# Designing a minibinder for an MpaB family oxygenase

The target is an oxygenase MpaB family protein from Catalimonadaceae, possibly a single domain of it. The binding site combines an N-terminal loop with helices bearing lysines, arginines and hydrophobic side chains.

Target sequence: MSKLKFYDNAFLDAMRQQTDPLADQAIADLMQNKQLSQYREIIQALTTNSYELPKGLPDSVVHFFESTRKLPTWADETLIRQGQQFFEKNISDLLLMLALLSLPYDYASAKGVQVLYLSKRLRHNPAKRLAETGQYLLDVGEKNGFSPQGKAICSAQKVRLTHAAVRYHILRGEEWDETWGSPVNQEDMAGTNLSMSLLPIRGMRKIGITVSQEEANSYVHLWNVASFIMGVDERLLPDNSKEAFWLTRQIAKRQHSSSEAGRALTQSLLTVIPTNKNFDGQGLATRYMRFLLGDETADILALPSTSIPDQWLTAPLKGFSQLRQWMGSRAQQYYDTRQRLMRQIKQTQAQPFAVPSSLKT

The starting design, an acidic 86-residue minibinder, meets this site with its third and fourth helices.

Starting sequence: DDDDLDDLISFLDELGMDNFGVSLSDFDDFDIDDDDMWKKLFRKMKKHASDEDLEKLQDYLWEAAMDGKGDFEDRAFDIFNEVLYE

The predicted pose of the binder on its target:
């Protein structure tokens, strides 16, 4: 009998104390010299994977980018391509699962969610935060995303630096409880990776969309490559969907519990869902969140116990039609904007990105 | 009611319930929400079943949990794997 990988509590407790020394050192050097303009220059330079860094950066910053630019040795080009084909085939559904499953699931992690809750930006502008997370999914999932002309590598590096900047800010404040572990620690980063990879596959199967084991394994592999670049420890990157599901369960068992932060962020997320006199999108979304999350997780988030109608369970996404169209139009807007930006960079070197508000302190 | 267990029972019957050291009577009054009943069942199977049959059961429980609409399939998968580590 082949046992699943052993993720005991001692190992995962240690992972809660480990973060990202490479990215943390790079951010510390930028922040100690009050060089917010250099941070903005870096972010502005990260337009494709073939970026060139600005001159005059601290050695630790240059070292960070040089050390994290390569794919892991176990990266499989065929599995990456298959995972990106799966993403392109299912883009509207995967983006909808981000809003209805992946993000609420992460909010059920009572300790990890405190990072997000302490960010006034997320509480005050959930639509922008959802859009930024969705843009990261698009960068990882798009065809040729890891090629020199793609964005998967540089977007993962940008997220990695953002995590380090958030850690730097939180640890200089007084609101962090050290019993939660380190902010944005390895266990919590692994949980987020799995919520982006494994959970959408489960969500799609729950609503009747066939996802083969080969598709699931390829999509898990795709996210493992992205998360490796983001600095997730390889021991937390399961190499197939069965192991990914097992690690997801172990992390949830340890970390999922009721918190005011988790409930507040879930309600804040619901405010983004379109609702008018002809469409109760928030009510619909709430019902699908409970269905997709399961009763235990939905109760942790204090979601209403309203059942989803049986007819919506047997018809893939018919009940989601307006939500799906809304998410699909945002994906199309992203691609149109990116195409226009690429033409501008080729001609004029225009700047597409704003500094994240979590870095403005 | 017992539709969730009927699929498991059919799976075990196809492989041969005696290969798992269980019978239909092991499912009499079975409460899918009782973790101790799941533990008792899976410990019995671990003692009797071959590694090949236990791996087939692990795969079945994994697929059931991935497709399941409730929490009991998740618990069954979790409990089975926890029993394997005992």
């Amino acid at each position: 009998m082949s046992k699943l990988k052993f993720y005991d509590n001692a190992f995962l407790d240690a992972m809660r104390q480990q973060t990202d020394p490479l990215a943390d050192q790079a951010i510390a050097d930028l922040m100690q010299n009050k060089q917010l303009s250099q941070y903005r220059e870096i972010i502005q330079a990260l337009t494709t994977n073939s970026y060139e860094l600005p001159k005059g950066l601290p050695d630790s910053v240059v070292h960070f980018f040089e050390s994290t630019r390569k794919l892991p040795t176990w990266a499989d080009e065929t599995l990456i391509r298959q995972g990106q084909q799966f993403f392109e085939k299912n883009i509207s559904d995967l983006l909808l699962m981000l809003a209805l499953l992946s993000l609420p699931y992460d909010y059920a992690s009572a300790k990890g969610v405190q990072v997000l809750y302490l960010s006034k930006r997320l509480r005050h502008n959930p639509a922008k935060r959802l859009a930024e997370t969705g843009q990261y999914l698009l960068d990882v999932g798009e065809k040729n995303g890891f090629s020199p002309q793609g964005k998967a590598i540089c977007s993962a590096q940008k997220v990695r630096l953002t995590h380090a900047a958030v850690r730097y800010h939180i640890l200089r404040g007084e609101e962090w409880d050290e019993t939660w572990g380190s902010p944005v620690n390895q266990e919590d980063m692994a949980g987020t990776n799995l919520s982006m990879s494994l959970l959408p596959i489960r969500g799609m199967r729950k609503i009747g969309i066939t996802v083969s084991q080969e598709e699931a394994n390829s999509y898990v592999h795709l996210w493992n490559v992205a998360s490796f670049i983001m600095g997730v420890d390889e021991r937390l990157l399961p190499d197939n969907s069965k192991e990914a599901f097992w690690l997801t369960r172990q992390i949830a068992k340890r970390q999922h519990s009721s918190s005011e932060a988790g409930r507040a962020l879930t309600q804040s997320l619901l405010t983004v869902i379109p609702t008018n006199k002809n469409f109760d999108g928030q009510g619909l979304a709430t019902r699908y969140m409970r269905f997709l999350l399961g009763d235990e997780t939905a109760d942790i988030l204090a979601l209403p116990s309203t059942s989803i109608p049986d007819q919506w369970l047997t018809a893939p996404l018919k009940g989601f039609s307006q939500l799906r169209q809304w998410m699909g139009s945002r994906a199309q807007q992203y691609y149109d904007t990116r195409q226009r930006l690429m033409r501008q960079i080729k001609q004029t070197q225009a700047q597409p990105f704003a500094v994240p508000s979590s870095l403005k302190t | 009611d017992d539709d969730d267990l009927d699929d498991l029972i059919s799976f075990l019957d196809e492989l041969g319930m005696d290969n798992f050291g269980v019978s239909l009577s092991d499912f009499d009054d079975f409460d899918i929400d009782d973790d101790d009943m799941w533990k008792k069942l899976f410990r019995k199977m671990k003692k009797h079943a071959s590694d090949e049959d236990l791996e087939k059961l692990q795969d079945y429980l994994w697929e059931a949990a991935m497709d399941g609409k409730g929490d009991f399939e998740d618990r069954a998968f979790d409990i089975f794997n926890e029993v394997l580590y005992e």

All structures and binding changes here are computed rather than measured, reflecting how a prediction rates each variant's interface. Each mutant is built on and compared with the best design so far, called the template.

## Helix 3 and the binder's C-terminus

Binder Q58, on helix 3, rests against target M1 and L4 and hydrogen-bonds to target K242. What does Q58→R do?

It is expected to reduce affinity. The arginine touches all three residues and bonds to the backbone of target S2, but the hydrogen bond to K242 disappears. Glutamine can accept a hydrogen bond from lysine, whereas arginine brings a like charge, which may explain the loss.

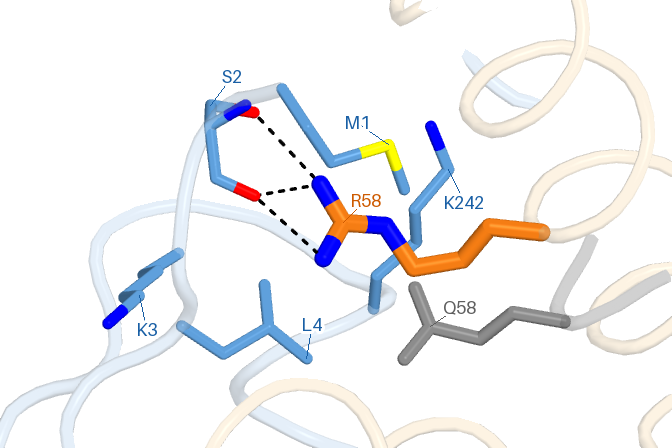
Q58→R near target M1, S2, L4 and K242, with the old side chain gray, the new one orange and target residues blue. In every panel, a dashed line is a polar contact in that particular model; only those that persist from model to model count as bonds in the text.

Binder M66 lies against target L198, R202 and F245. Binder Y85 touches target K3, F6 and W246 and hydrogen-bonds to the backbone of L4, K5 and F6. How does M66→F + Y85→H fare?

Predicted affinity is about the same, and the template stays. F66 shifts toward target I201, R205 and Q213, while H85 keeps the bond to target L4 and contact with F6 and W246. New contacts may offset lost ones, though neither replacement is tested alone.

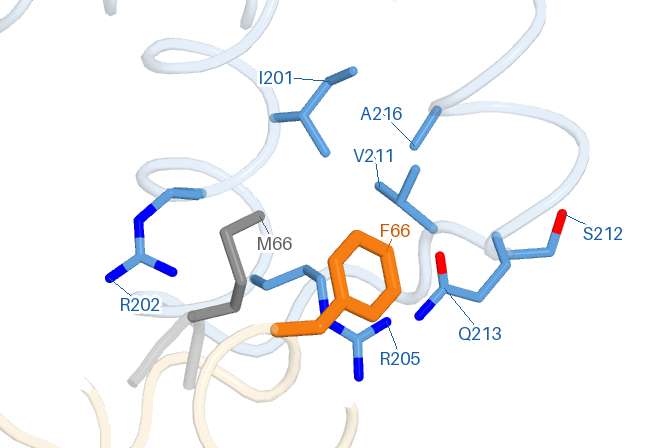
M66→F with target I201, R202, R205 and Q213.

Binder W62 sits among target Q213, S241, K242 and F245. What follows from W62→K?

A large reduction in affinity is expected, and the mutant cannot be placed reliably on the target. The likely reason is that lysine removes a broad aromatic surface while putting positive charge beside target K242.

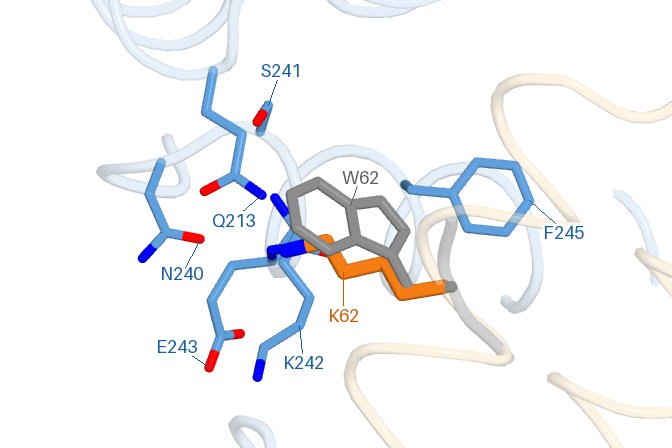
W62→K, laid onto the template's pose, near target Q213, S241, K242 and F245.

Binder D59 forms a salt bridge with target K242, and binder F80 only grazes target M1. What happens with D59→A + F80→L?

The pair is expected to reduce affinity sharply, and no dependable binding arrangement emerges. Losing the salt bridge is a plausible cause, but a contribution from F80→L, perhaps through the binder's own packing, cannot be excluded.

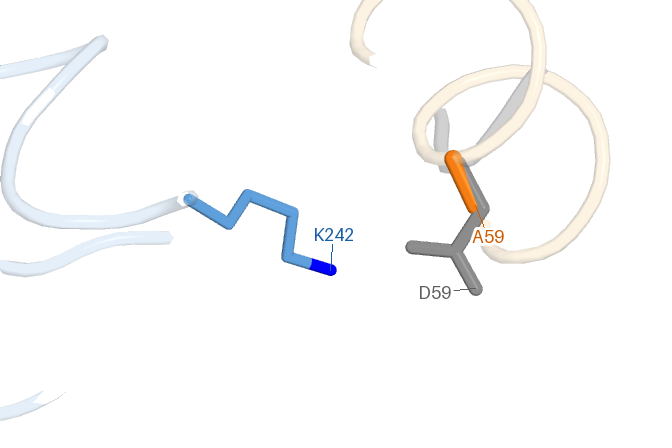
D59→A, superimposed on the template's pose, beside target K242.

Binder Q58 hydrogen-bonds to target K242, and binder Y85 to the backbone of the target's N-terminal loop. How does Q58→Y + Y85→F compare?

Expected affinity falls a long way. Both new rings contact the target, but neither makes those hydrogen bonds, and binder D51 loses its hold on target M1. Packing apparently cannot substitute for the polar contacts, although each replacement's share is unknown.

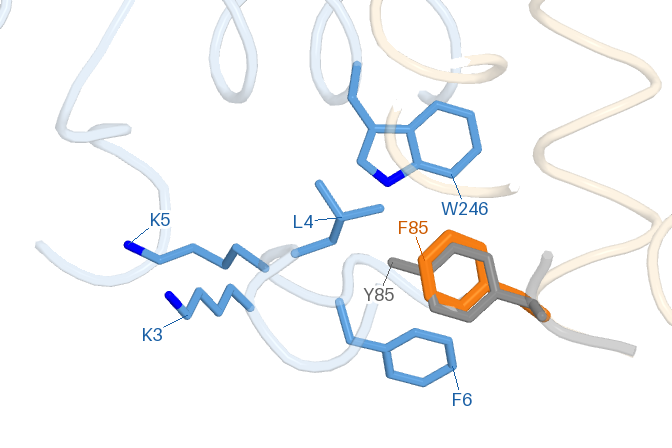
Y85→F with target K3, L4, K5, F6 and W246.

Binder Q58 reaches target M1, L4 and K242 with an unbranched, polar side chain. What does Q58→I bring?

This mutant is expected to reduce affinity. Isoleucine scarcely reaches target L4 and K242, and binder W62 loses contact with target Q213 and S241. As with arginine, the missing hydrogen bond to K242 probably matters.

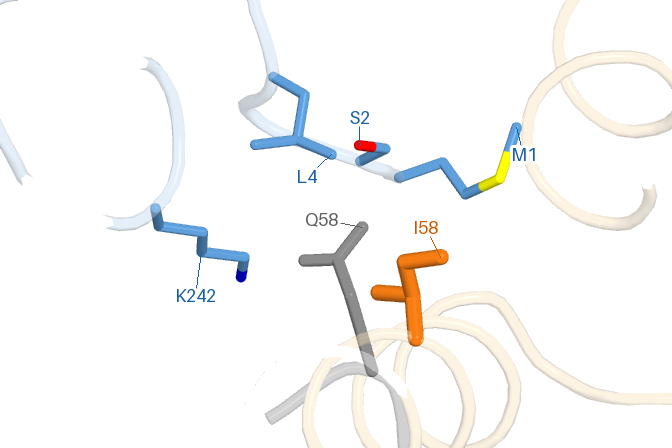
Q58→I near target M1, S2, L4 and K242.

Binder Y85 combines its bonds to the loop backbone with packing against target K3, F6 and W246. What is the effect of Y85→Q?

It is expected to enhance affinity, and the mutant becomes the template. Glutamine bonds to the backbone of target L4 and K5 and still touches F6. The ring seems dispensable, and a flexible amide may meet the backbone more comfortably. This fits the earlier pairs, in which histidine keeps some backbone bonding and phenylalanine keeps none.

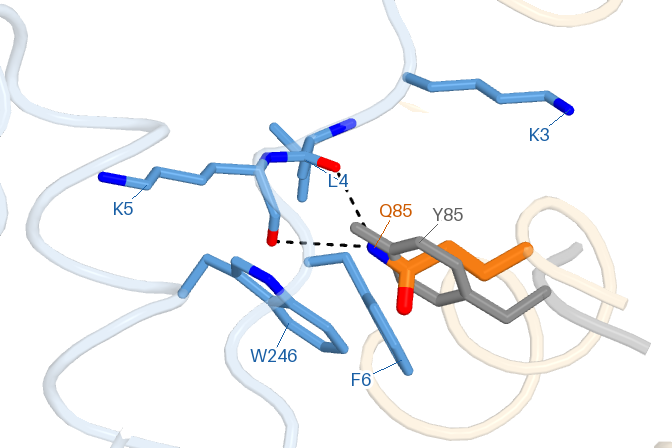
Y85→Q beside target K3, L4, K5, F6 and W246.

## The patch around target K242

In the new template, binder Q58 still bonds to target K242, and binder W62 contacts target Q213, S241, K242 and F245. What does Q58→F + W62→F do?

Affinity is expected to drop steeply. F58 leans on target L4 and K242 without a hydrogen bond, and F62 keeps the tryptophan's partners except Q213. The missing bond matches the pattern at position 58, but the effect of F62 cannot be separated out.

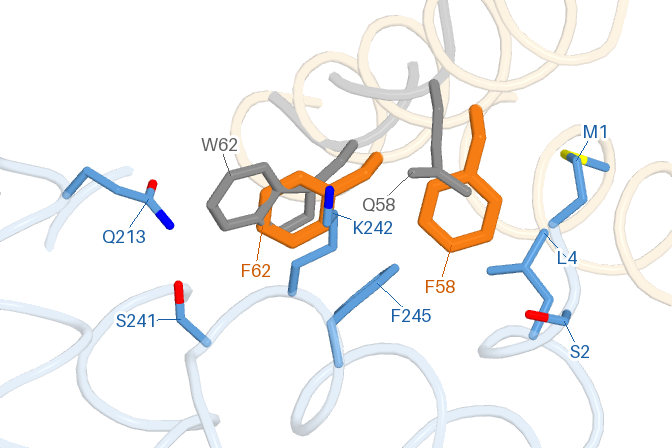
Q58→F + W62→F among target L4, Q213, S241, K242 and F245.

Binder W62 covers that patch without hydrogen-bonding to it. How does W62→Y fare?

The replacement is expected to enhance affinity and joins Y85→Q in the template. Tyrosine keeps the packing against target S241, K242 and F245 and adds a hydrogen bond to S241. Nearby, binder Q58 settles against target K242, and binder M66 reaches target I201. An aromatic ring with a polar tip probably suits this spot, a combination that neither lysine nor phenylalanine offers.

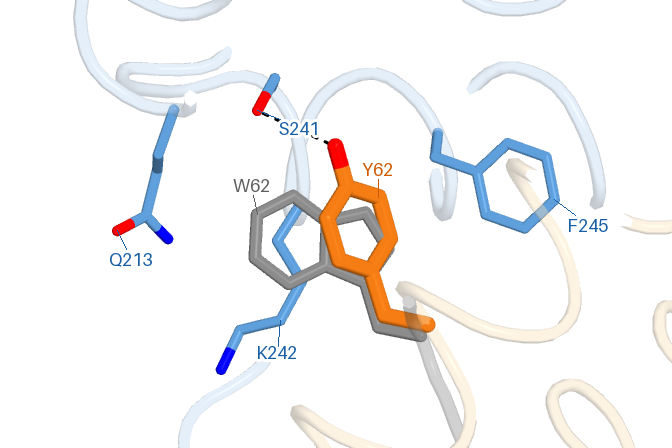
W62→Y with target Q213, S241, K242 and F245.

## The helical contact face and its surroundings

Binder D33, in a loop, and M37, on helix 2, have no lasting contact with the target. What comes of D33→N + M37→Q?

Affinity is expected to stay essentially unchanged, so neither replacement is kept. The new side chains also make no persistent contact, which is presumably why little happens.

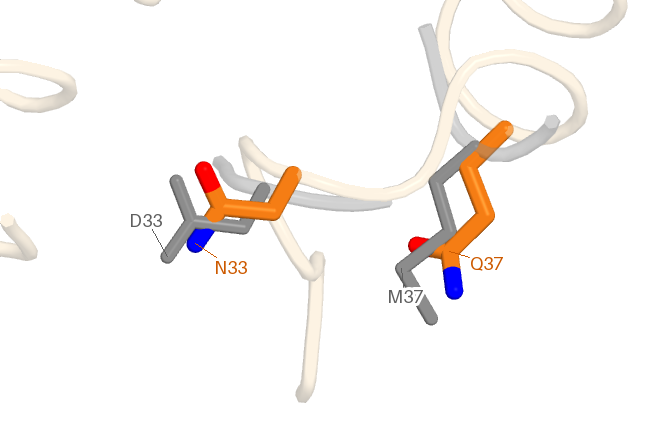
D33→N + M37→Q, with no target residue close enough to draw.

Binder Q58 touches target L4 and bonds to K242. Binder A65 rests on target F245, and its backbone bonds to target R202. What does Q58→D + A65→G yield?

This mutant is expected to reduce affinity greatly, and its position on the target is uncertain. Despite its attractive charge, aspartate may be too short to stand in for glutamine. Glycine removes a methyl group and may loosen the helix. Either or both could be responsible.

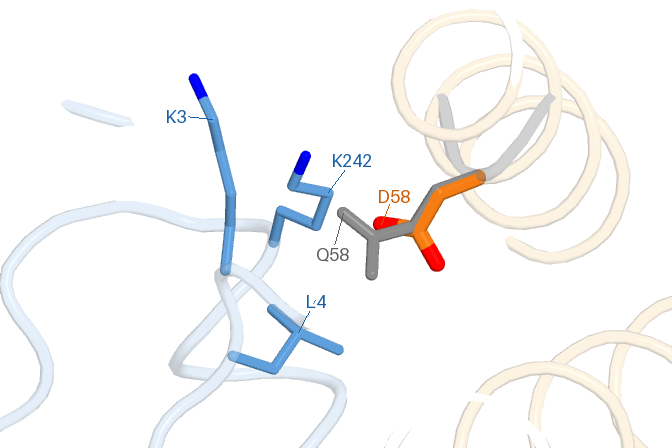
Q58→D, overlaid on the template's pose, near target K3, L4 and K242.

Neither binder M37 nor binder E73, on helix 4, touches the target consistently. What about M37→Q + E73→A?

Enhanced affinity is expected, and both replacements enter the template. Neither new residue engages the target, though binder M66 gains contact with target R205. The contacts do not explain the result. An indirect effect, such as alanine steadying its helix, is possible, but neither replacement is tested alone.

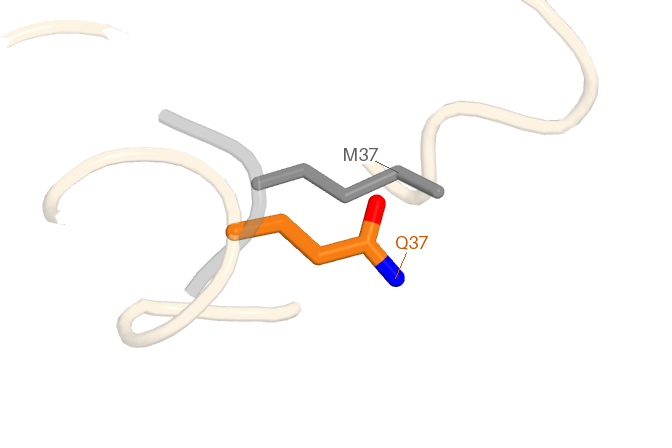
M37→Q, with no target residue within drawing distance.

Binder G68, in the loop between helices 3 and 4, lightly brushes target R202 and K206. What does G68→V do?

It is expected to reduce affinity substantially. Valine packs against both residues, while binder Q85 loses its bond to the backbone of target K5. The added packing does not account for the loss. Glycine may permit a turn that branched valine strains.

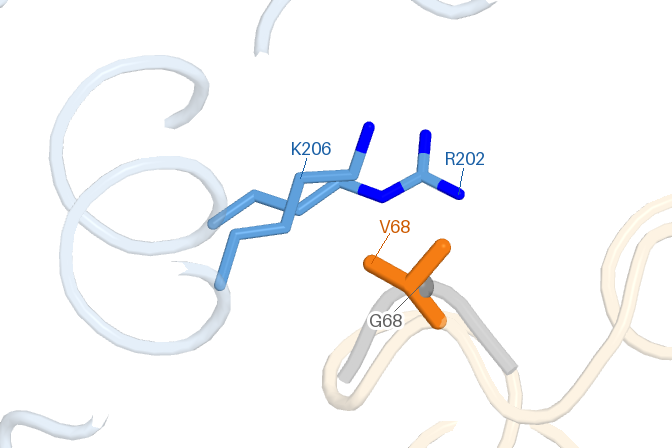
G68→V beside target R202 and K206.

Binder A65 contacts target F245 and R202, and binder E82 forms a salt bridge with target K253. How does A65→G + E82→K turn out?

Much lower affinity is expected, and the template stands. G65 keeps the backbone bond to target R202 but loses F245, while K82 puts positive charge near target K253. Lost packing and repulsion may both contribute.

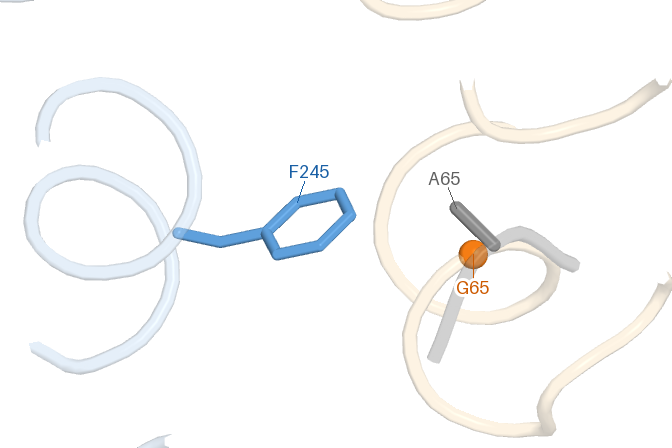
A65→G next to target F245.

## The whole interface

The best design carries M37→Q + W62→Y + E73→A + Y85→Q. It is expected to enhance affinity greatly over the start, and its interface is predicted with confidence.

Final sequence: DDDDLDDLISFLDELGMDNFGVSLSDFDDFDIDDDDQWKKLFRKMKKHASDEDLEKLQDYLYEAAMDGKGDFADRAFDIFNEVLQE

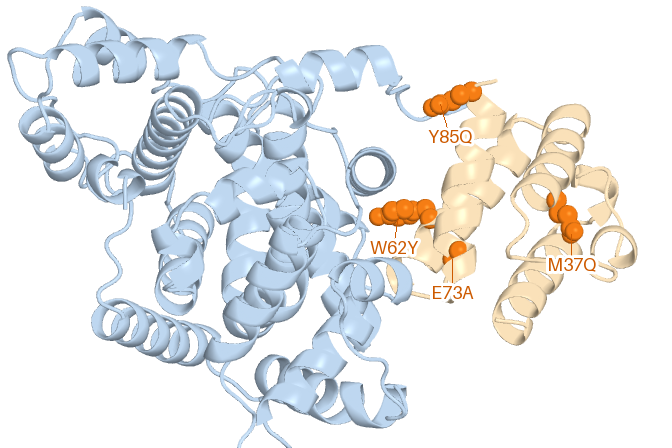
The final complex, with the target pale blue, the binder pale orange and side chains that differ from the start as orange spheres.

The predictions favor acidic binder residues facing the target's positive charges: D59 with target K242, E63 and D67 with R205, D74 with R202 and R249, D78 with R249, and E82 with K253. Among these, binder A65, M66 and F77 supply nonpolar packing around target F245.

They also favor well-placed hydrogen bonds: glutamine at binder position 58 for target K242, tyrosine at 62 for target S241 and its neighbors, and glutamine at 85 for the backbone of the target's N-terminal loop.

They disfavor replacing binder Q58, putting lysine at 62 or putting valine at 68. On weaker evidence from paired replacements, they also discourage removing the acids at 59 and 82, introducing glycine at 65 or making position 85 nonpolar.